Shaping a nanobody against a Rufibacter DUF86 protein

The starting design is a nanobody that lays its CDR3 loop across helices of a DUF86 domain-containing protein from Rufibacter, with CDR1 and CDR2 touching alongside. All structures and binding outcomes here are computed, and none comes from an experiment.

Target: MRNKQGDVQRLQHIADAISDIEAFTKGVTFDSFSSNRMMVLACVKCFEIIGEAAGHLSEETKAEYTSIDWRNVKAFRNLMVHEYFKVSDRLVWQIIESNLPDLKRVVAKAIAALNTNLD

Starting binder: QVQLQESGGGLVQTGGSLRLSCKASGRSISDLLVAWSRQAPGKQREFVASILGSDGSAYYSGSVKGRFTVSRDNAKETVYLQMNDLKPEDSAVYYCAALPIEGFFVSGGGGIYWGRGTQVTVSS

Computed backbone of the complex, before any changes:
């Protein structure tokens, strides 16, 4: 058996982190986001969780959900934690706006499919 | 789907200046994070500077801060690295790299693209 039980939990960690980002940024403008250091750091932590979980997904799961580039999901976490990215509040915001919805949709689909296939 | 072409390298004396260019094609630089890195012989590639194409915000490594300036010209789809007060330790192959922001998590939205590099040699 591939580690499908572990993948459901990893995908659930991703889904929960996405939900947290959405809750943190609901109704927030970029100006409010960039001036709220605690909110920025909370979102960065959520992307760390997302990237770590994505990096631990089985190759089987990654091969089934090829509309997401799981390598880039993990790579974004590495960009976020590097000290070079202090100017990246705009980048974090742009990723939330332009990338998070697609990831959310695919993760939800994957969780549903894996739960259906577990005994 | 993004192609990057560096130019402007060459031989320069200590204390001199050079301006590197990174011309992007295939995607507007307004949708890119563009970074400069460098690699000297026998050393690992290291970060130099980056610029976000959407708003021009820039970040510099400590070793080049105050001497180098990164800038963009969106009409020419070009990012520049102005290098002033050059030192022998700045000698390296300089690479530009680009990360498309829209669709980065989505397959087919791209990855990190690298140029071929341009040699900078700073003579004593």
């Amino acid at each position: 058996m591939r580690n499908k039980q572990g993948d459901v939990q990893r995908l659930q960690h991703i889904a929960d982190a996405i939900s947290d980002i959405e809750a943190f940024t609901k109704g927030v403008t970029f100006d409010s986001f960039s001036s709220n250091r605690m909110m920025v750091l909370a979102c960065v932590k959520c992307f760390e969780i997302i990237g770590e979980a994505a990096g631990h997904l089985s190759e089987e799961t990654k091969a089934e959900y090829t509309s997401i580039d799981w390598r880039n999901v993990k790579a974004f976490r590495n960009l976020m934690v590097h000290e070079y990215f202090k100017v990246s509040d705009r980048l974090v915001w742009q990723i939330i706006e332009s990338n998070l919805p697609d990831l959310k949709r695919v993760v939800a689909k994957a969780i549903a499919a894996l739960n259906t296939n577990l005994d | 789907q993004v192609q990057l072409q560096e130019s402007g390298g060459g031989l320069v004396q200590t204390g001199g200046s050079l301006r590197l260019s990174c011309k992007a094609s295939g995607r507007s630089i307004s949708d890119l994070l563009v970074a400069w890195s460098r690699q000297a012989p026998g050393k690992q590639r290291e970060f130099v500077a980056s610029i976000l194409g959407s708003d021009g915000s820039a970040y510099y490594s400590g070793s080049v801060k105050g001497r180098f300036t990164v800038s963009r010209d969106n009409a020419k789809e070009t990012v520049y690295l102005q290098m002033n007060d050059l030192k022998p330790e700045d000698s390296a192959v300089y690479y530009c790299a680009a990360l498309p922001i829209e669709g980065f998590f989505v397959s087919g939205g791209g990855g990190i693209y690298w140029g071929r590099g341009t040699q900078v040699t700073v003579s004593s």

Numbering runs sequentially along each chain, not by an antibody scheme. Every change is in the binder, and three-letter residues are the target's unless marked otherwise. Each mutant is compared with the parent, the best design so far, which stays in place unless a replacement is named.

Problem. Phenylalanine 105 sits in a target pocket lined by Phe47, Val73, Phe76, Ile95 and Leu103. Would changing it to tyrosine make the complex more or less stable?

Solution. About equally stable, as modelled. Tyrosine keeps the backbone hydrogen bonds to Asp69 and Asn99 and, despite losing Phe47 and Phe76, apparently enough packing.

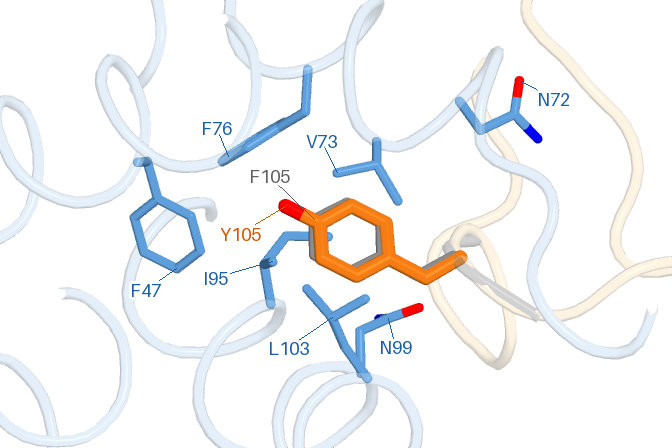
Phenylalanine 105 (gray) to tyrosine (orange), with target residues including Phe47, Val73 and Phe76 in blue. Only one of the repeated predictions is pictured each time, with dashes for its possible hydrogen bonds; some don't hold up in repeat predictions, and the text doesn't count them.

Problem. Good or bad for binding: serine 57 to alanine, tyrosine 59 to leucine and phenylalanine 105 to glutamine? The serine has no steady contact, the tyrosine grazes Lys86, and the phenylalanine fills the pocket.

Solution. Very bad, by prediction. No reliable pose emerges. Polar glutamine probably suits the greasy pocket poorly, though the other changes may contribute.

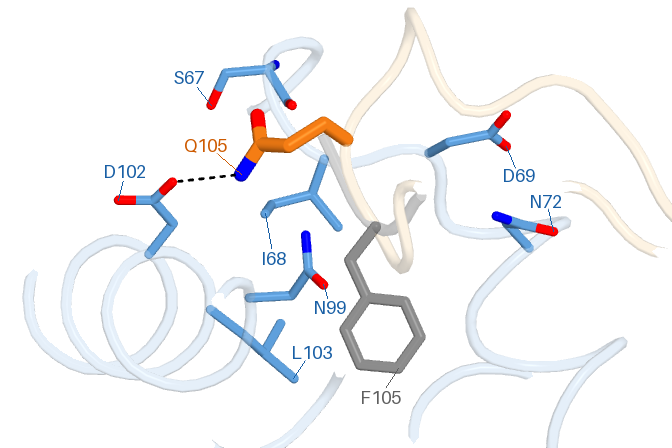
Phenylalanine 105 to glutamine, with target Asp69, Asn72 and Asn99.

Problem. Characterise the binding outcome of phenylalanine 105 to aspartate, in the pocket, with glycine 111 to arginine, where glycine brushes Asn72.

Solution. Greatly impaired binding is predicted. The binder cannot be placed with confidence, plausibly because burying a charge is costly, although aspartate is not tested alone.

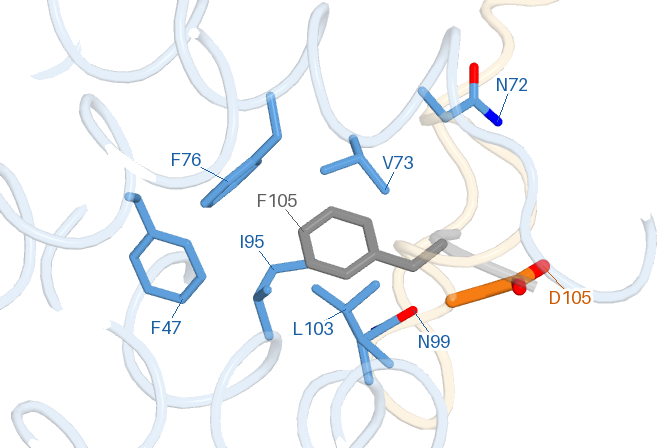
Phenylalanine 105 to aspartate, overlaid on the parent's pose, with target Phe47, Phe76 and Ile95.

Problem. Leucine 33, in CDR1, rests against Leu91. What happens to binding when it becomes phenylalanine?

Solution. Predicted binding improves, and this mutant becomes the parent. The ring reaches Phe85 as well as Leu91, probably covering more hydrophobic surface.

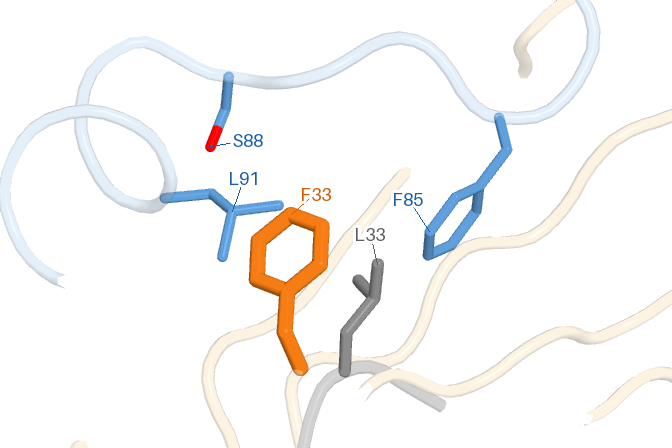
Leucine 33 to phenylalanine, with target Phe85, Ser88 and Leu91.

Problem. Serine 107 lies against Ser67 and hydrogen-bonds to the backbone of Thr66 and Ile68. Would changing it to alanine make the complex more or less stable?

Solution. About equally stable in the prediction. Alanine loses those two bonds but keeps a backbone pairing with Ser67, suggesting the hydroxyl is dispensable.

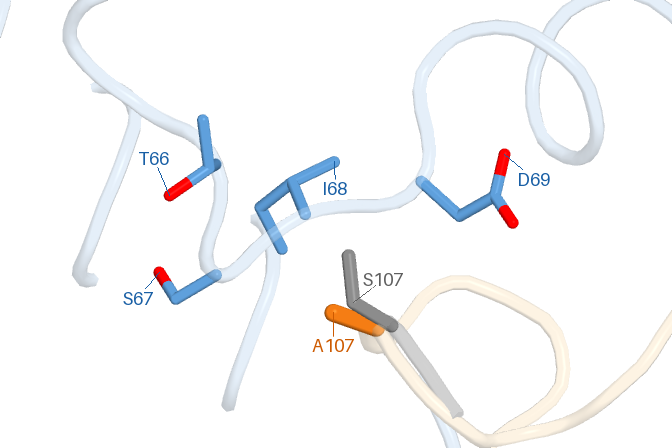
Serine 107 to alanine, with target Thr66, Ser67 and Ile68.

Problem. Good or bad for binding: tyrosine 59 to leucine, alanine 97 to leucine and phenylalanine 104 to glutamate? The tyrosine touches Ser88, the alanine Phe85, and the phenylalanine Asn72, Phe76 and Ile95.

Solution. Very bad, as computed, with no dependable pose. Putting a charge against hydrophobic residues is a likely cause, though crowding at position 97 is also possible.

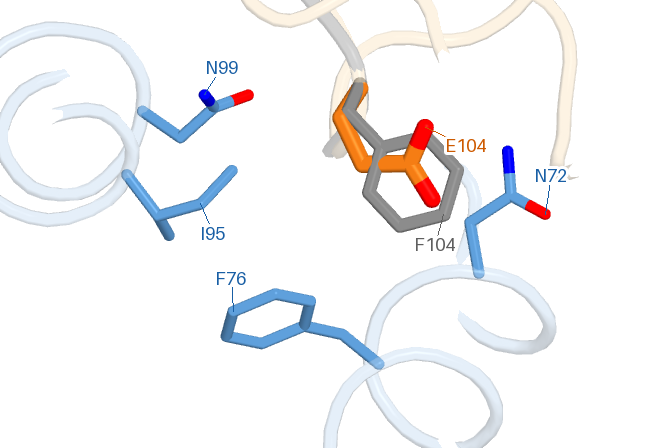
Phenylalanine 104 to glutamate, with target Asn72, Phe76 and Ile95.

Problem. Characterise the outcome of phenylalanine 33 to leucine, glutamate 102 to aspartate and valine 106 to phenylalanine. The ring contacts Phe85 and Leu91, the glutamate skims Ser98, and the valine meets target Asp102.

Solution. Predicted binding is severely impaired. Phenylalanine 106 adds contacts with Ile68, Asn99 and Leu103, but binder Ser107 loses its bond to Ile68. The bulk may shift the loop, compounding the reversal at position 33.

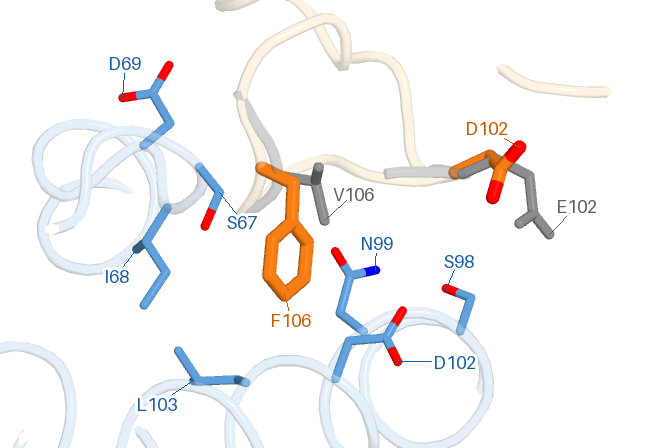
Valine 106 to phenylalanine and glutamate 102 to aspartate, with target Ile68, Ser98 and Leu103.

Problem. What happens to binding with phenylalanine 33 to isoleucine and phenylalanine 105 to tyrosine? The first ring lies on Phe85 and Leu91, the second in the pocket.

Solution. Binding is expected to deteriorate. Isoleucine keeps only Leu91. Since tyrosine 105 alone is neutral, losing the ring against Phe85 is the likelier cause.

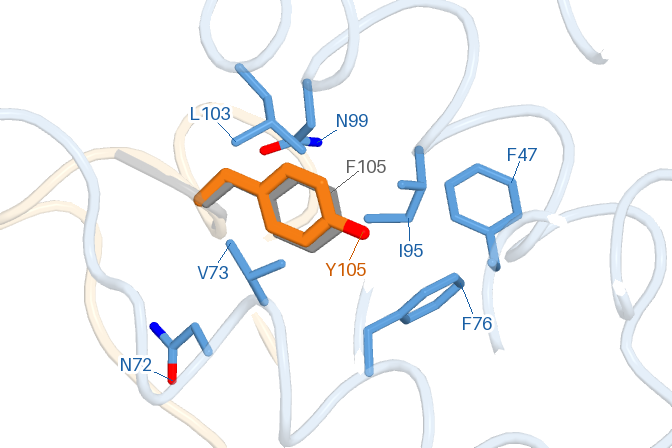
Phenylalanine 105 to tyrosine, with target Val73, Phe76 and Ile95.

Problem. Would phenylalanine 33 to isoleucine, leucine 99 to lysine and serine 107 to aspartate make the complex more or less stable? The ring covers Phe85 and Leu91, the leucine grazes Phe76, Leu79 and Leu91, and the serine bonds to Thr66 through Ile68.

Solution. Less stable, as modelled. Isoleucine and lysine hardly reach the target, and aspartate holds no steady contact. Lost packing and poorly placed charges may both count.

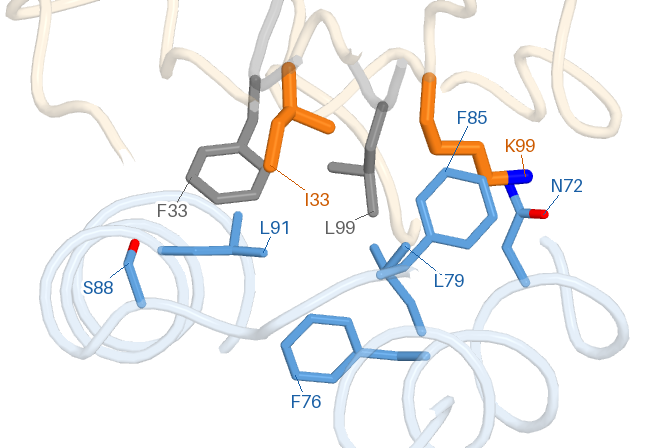
Phenylalanine 33 to isoleucine and leucine 99 to lysine, with target Leu79, Phe85 and Leu91.

Problem. Good or bad for binding: leucine 52 to glutamate and glycine 103 to tyrosine? The leucine leans on Arg90, and the glycine just reaches Asn99.

Solution. Bad, by prediction. Glutamate forms a salt bridge with Arg90 and touches Gln94, while tyrosine only brushes Asn99. These contacts do not explain the decline.

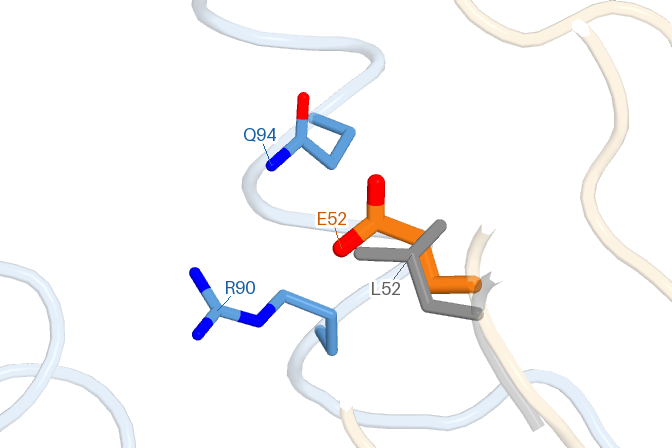
Leucine 52 to glutamate, with target Arg90 and Gln94.

Problem. Characterise the outcome of tyrosine 59 to glutamine, leucine 99 to methionine and glycine 111 to proline. The tyrosine rests on Ser88, the leucine skims Phe76, Leu79 and Leu91, and the glycine grazes Asn72.

Solution. Improved binding is predicted, and all three changes pass into the parent. Glutamine hydrogen-bonds to the Lys86 backbone, while flexible methionine settles against Phe76, Leu79, Phe85, Leu91 and Ile95. Proline may stiffen the loop. Any of them could contribute.

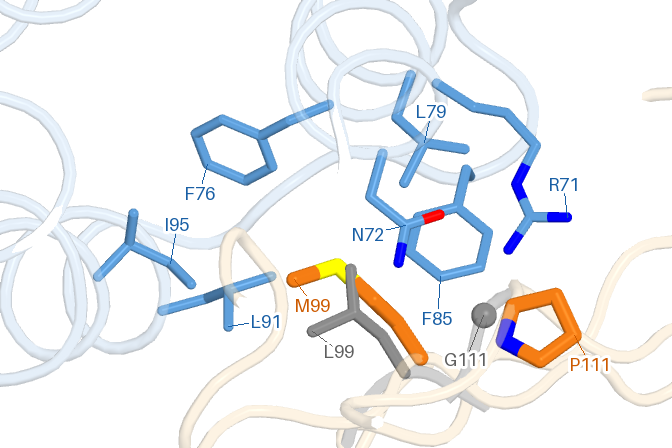
Leucine 99 to methionine and glycine 111 to proline, with target Asn72, Phe76 and Phe85.

Problem. What happens to binding with glycine 110 to glutamine, proline 111 to arginine and isoleucine 112 to glutamine? The glycine backbone bonds to Asn72, which the proline brushes, and the isoleucine contacts Leu79.

Solution. Computed binding deteriorates sharply. All three replacements make only glancing contact, and binder Trp114 leaves Phe85. The loop probably loses both its shape and a hydrophobic support.

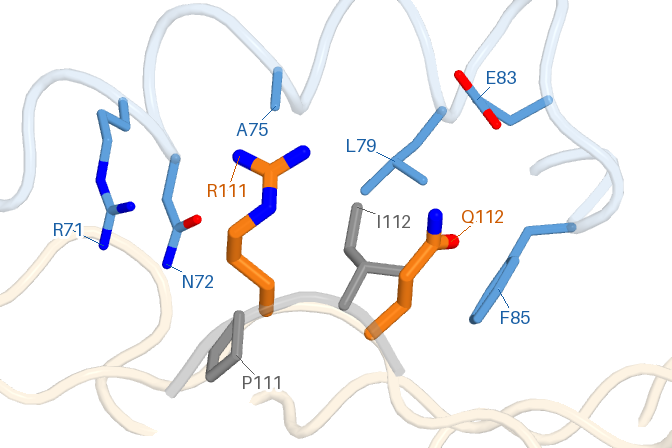
Isoleucine 112 to glutamine and proline 111 to arginine, with target Arg71, Asn72 and Leu79.

Problem. Would isoleucine 101 to valine and glutamate 102 to aspartate make the complex more or less stable? The isoleucine sits against Leu91 and Gln94, and the glutamate scarcely meets Ser98.

Solution. More stable, as modelled, making this the parent. Valine keeps the same contacts, and aspartate hydrogen-bonds to Gln94 and Ser98. The shorter pair may fit the helix more closely.

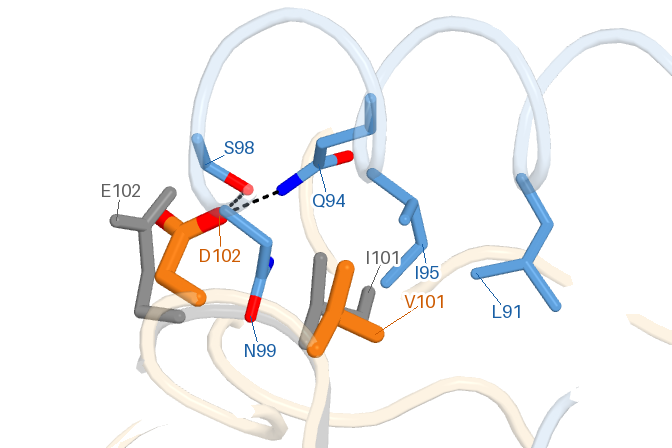
Isoleucine 101 to valine and glutamate 102 to aspartate, with target Leu91, Gln94 and Ser98.

Problem. Good or bad for binding: methionine 99 to tryptophan and valine 101 to threonine? The methionine spans the hydrophobic patch around Phe76 and Phe85, and the valine touches Leu91 and Gln94.

Solution. Very bad in the prediction. Tryptophan retains only Leu79 and Leu91, threonine keeps just a backbone bond, and binder Phe33 leaves Phe85 and Ser88. Excess bulk and added polarity probably disturb the fit.

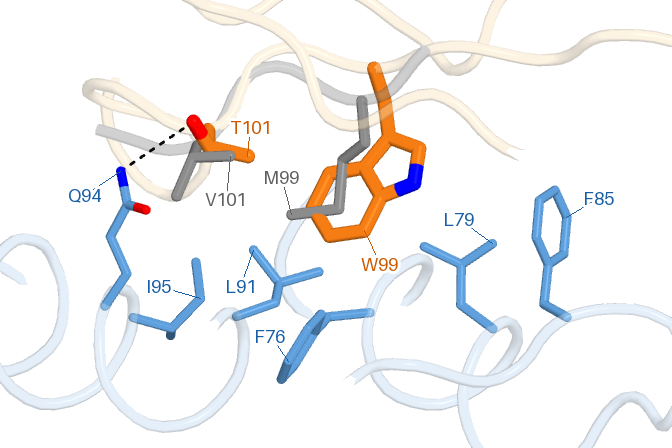
Methionine 99 to tryptophan and valine 101 to threonine, with target Leu79, Phe85 and Leu91.

Problem. Characterise the outcome of serine 54 to isoleucine, phenylalanine 105 to leucine and serine 107 to arginine. Serine 54 bonds to Gln94, the ring occupies the pocket, and serine 107 bonds to Thr66 and Ser67.

Solution. Predicted binding is essentially unchanged. The serines' side-chain bonds go, but leucine still meets Val73 and Ile95, and the backbone bonds at positions 105 and 107 persist, which seems sufficient.

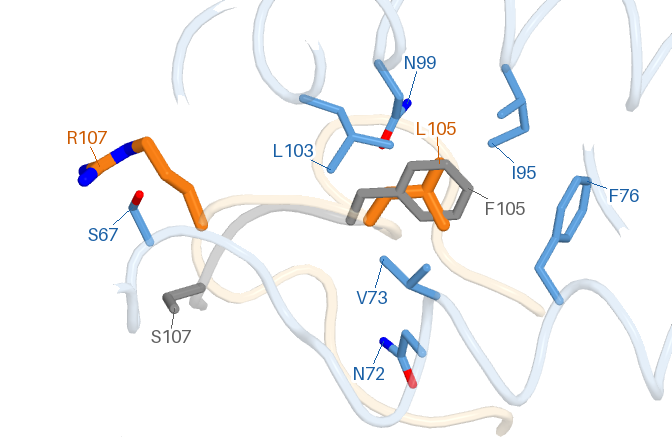
Phenylalanine 105 to leucine and serine 107 to arginine, with target Ser67, Val73 and Ile95.

Problem. What happens to binding with aspartate 55 to glycine and alanine 97 to isoleucine? The aspartate forms a salt bridge with Arg90, and the alanine touches Phe85.

Solution. Binding is expected to deteriorate. Glycine makes no steady contact, while isoleucine stays on Phe85. The lost salt bridge, the added bulk or both may be responsible.

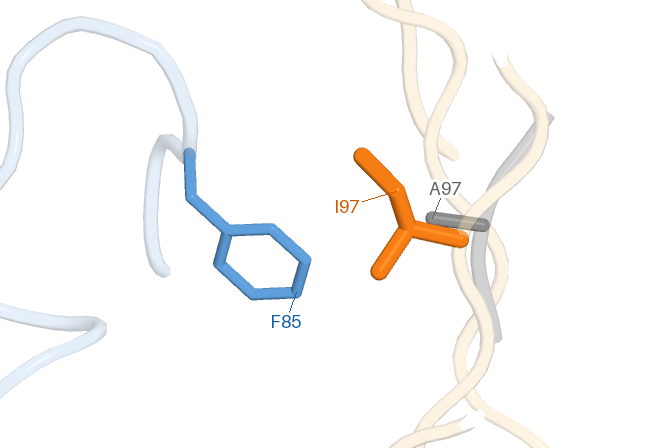
Alanine 97 to isoleucine, with target Phe85.

The best design carries binder Phe33, Gln59, Met99, Val101, Asp102 and Pro111. It is predicted to bind far better than the start, with a confidently modelled interface.

Final binder: QVQLQESGGGLVQTGGSLRLSCKASGRSISDLFVAWSRQAPGKQREFVASILGSDGSAQYSGSVKGRFTVSRDNAKETVYLQMNDLKPEDSAVYYCAAMPVDGFFVSGGGPIYWGRGTQVTVSS

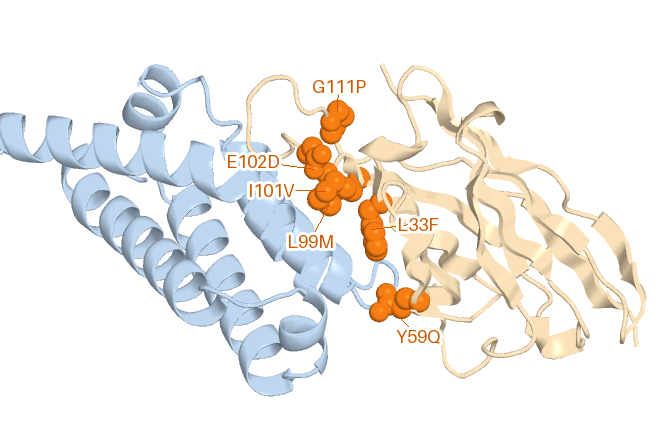
The final complex, with the target pale blue, the binder pale orange and changed side chains as orange spheres.

The predictions favor a hydrophobic core: phenylalanine 33 against Phe85 and Leu91, methionine 99 and valine 101 beside it, phenylalanine 104 on Phe76, and isoleucine 112 on Leu79. Position 105 suits phenylalanine but tolerates tyrosine or leucine. Around this core, they favor polar partners: aspartate 55 for Arg90, glutamine 59 for the Lys86 backbone, and aspartate 102 for Gln94 and Ser98. CDR3 should keep its backbone bonds to Ser67, Asp69, Asn72 and Asn99, whereas the hydroxyl at position 107 appears optional.

The predictions disfavor charged or strongly polar side chains at positions 99, 104, 105 and 112, smaller aliphatic ones at 33, and much greater bulk at 97, 99 or 106. Most of these preferences come from combined changes, so the ring at position 33 is the only predicted gain tied to a single residue.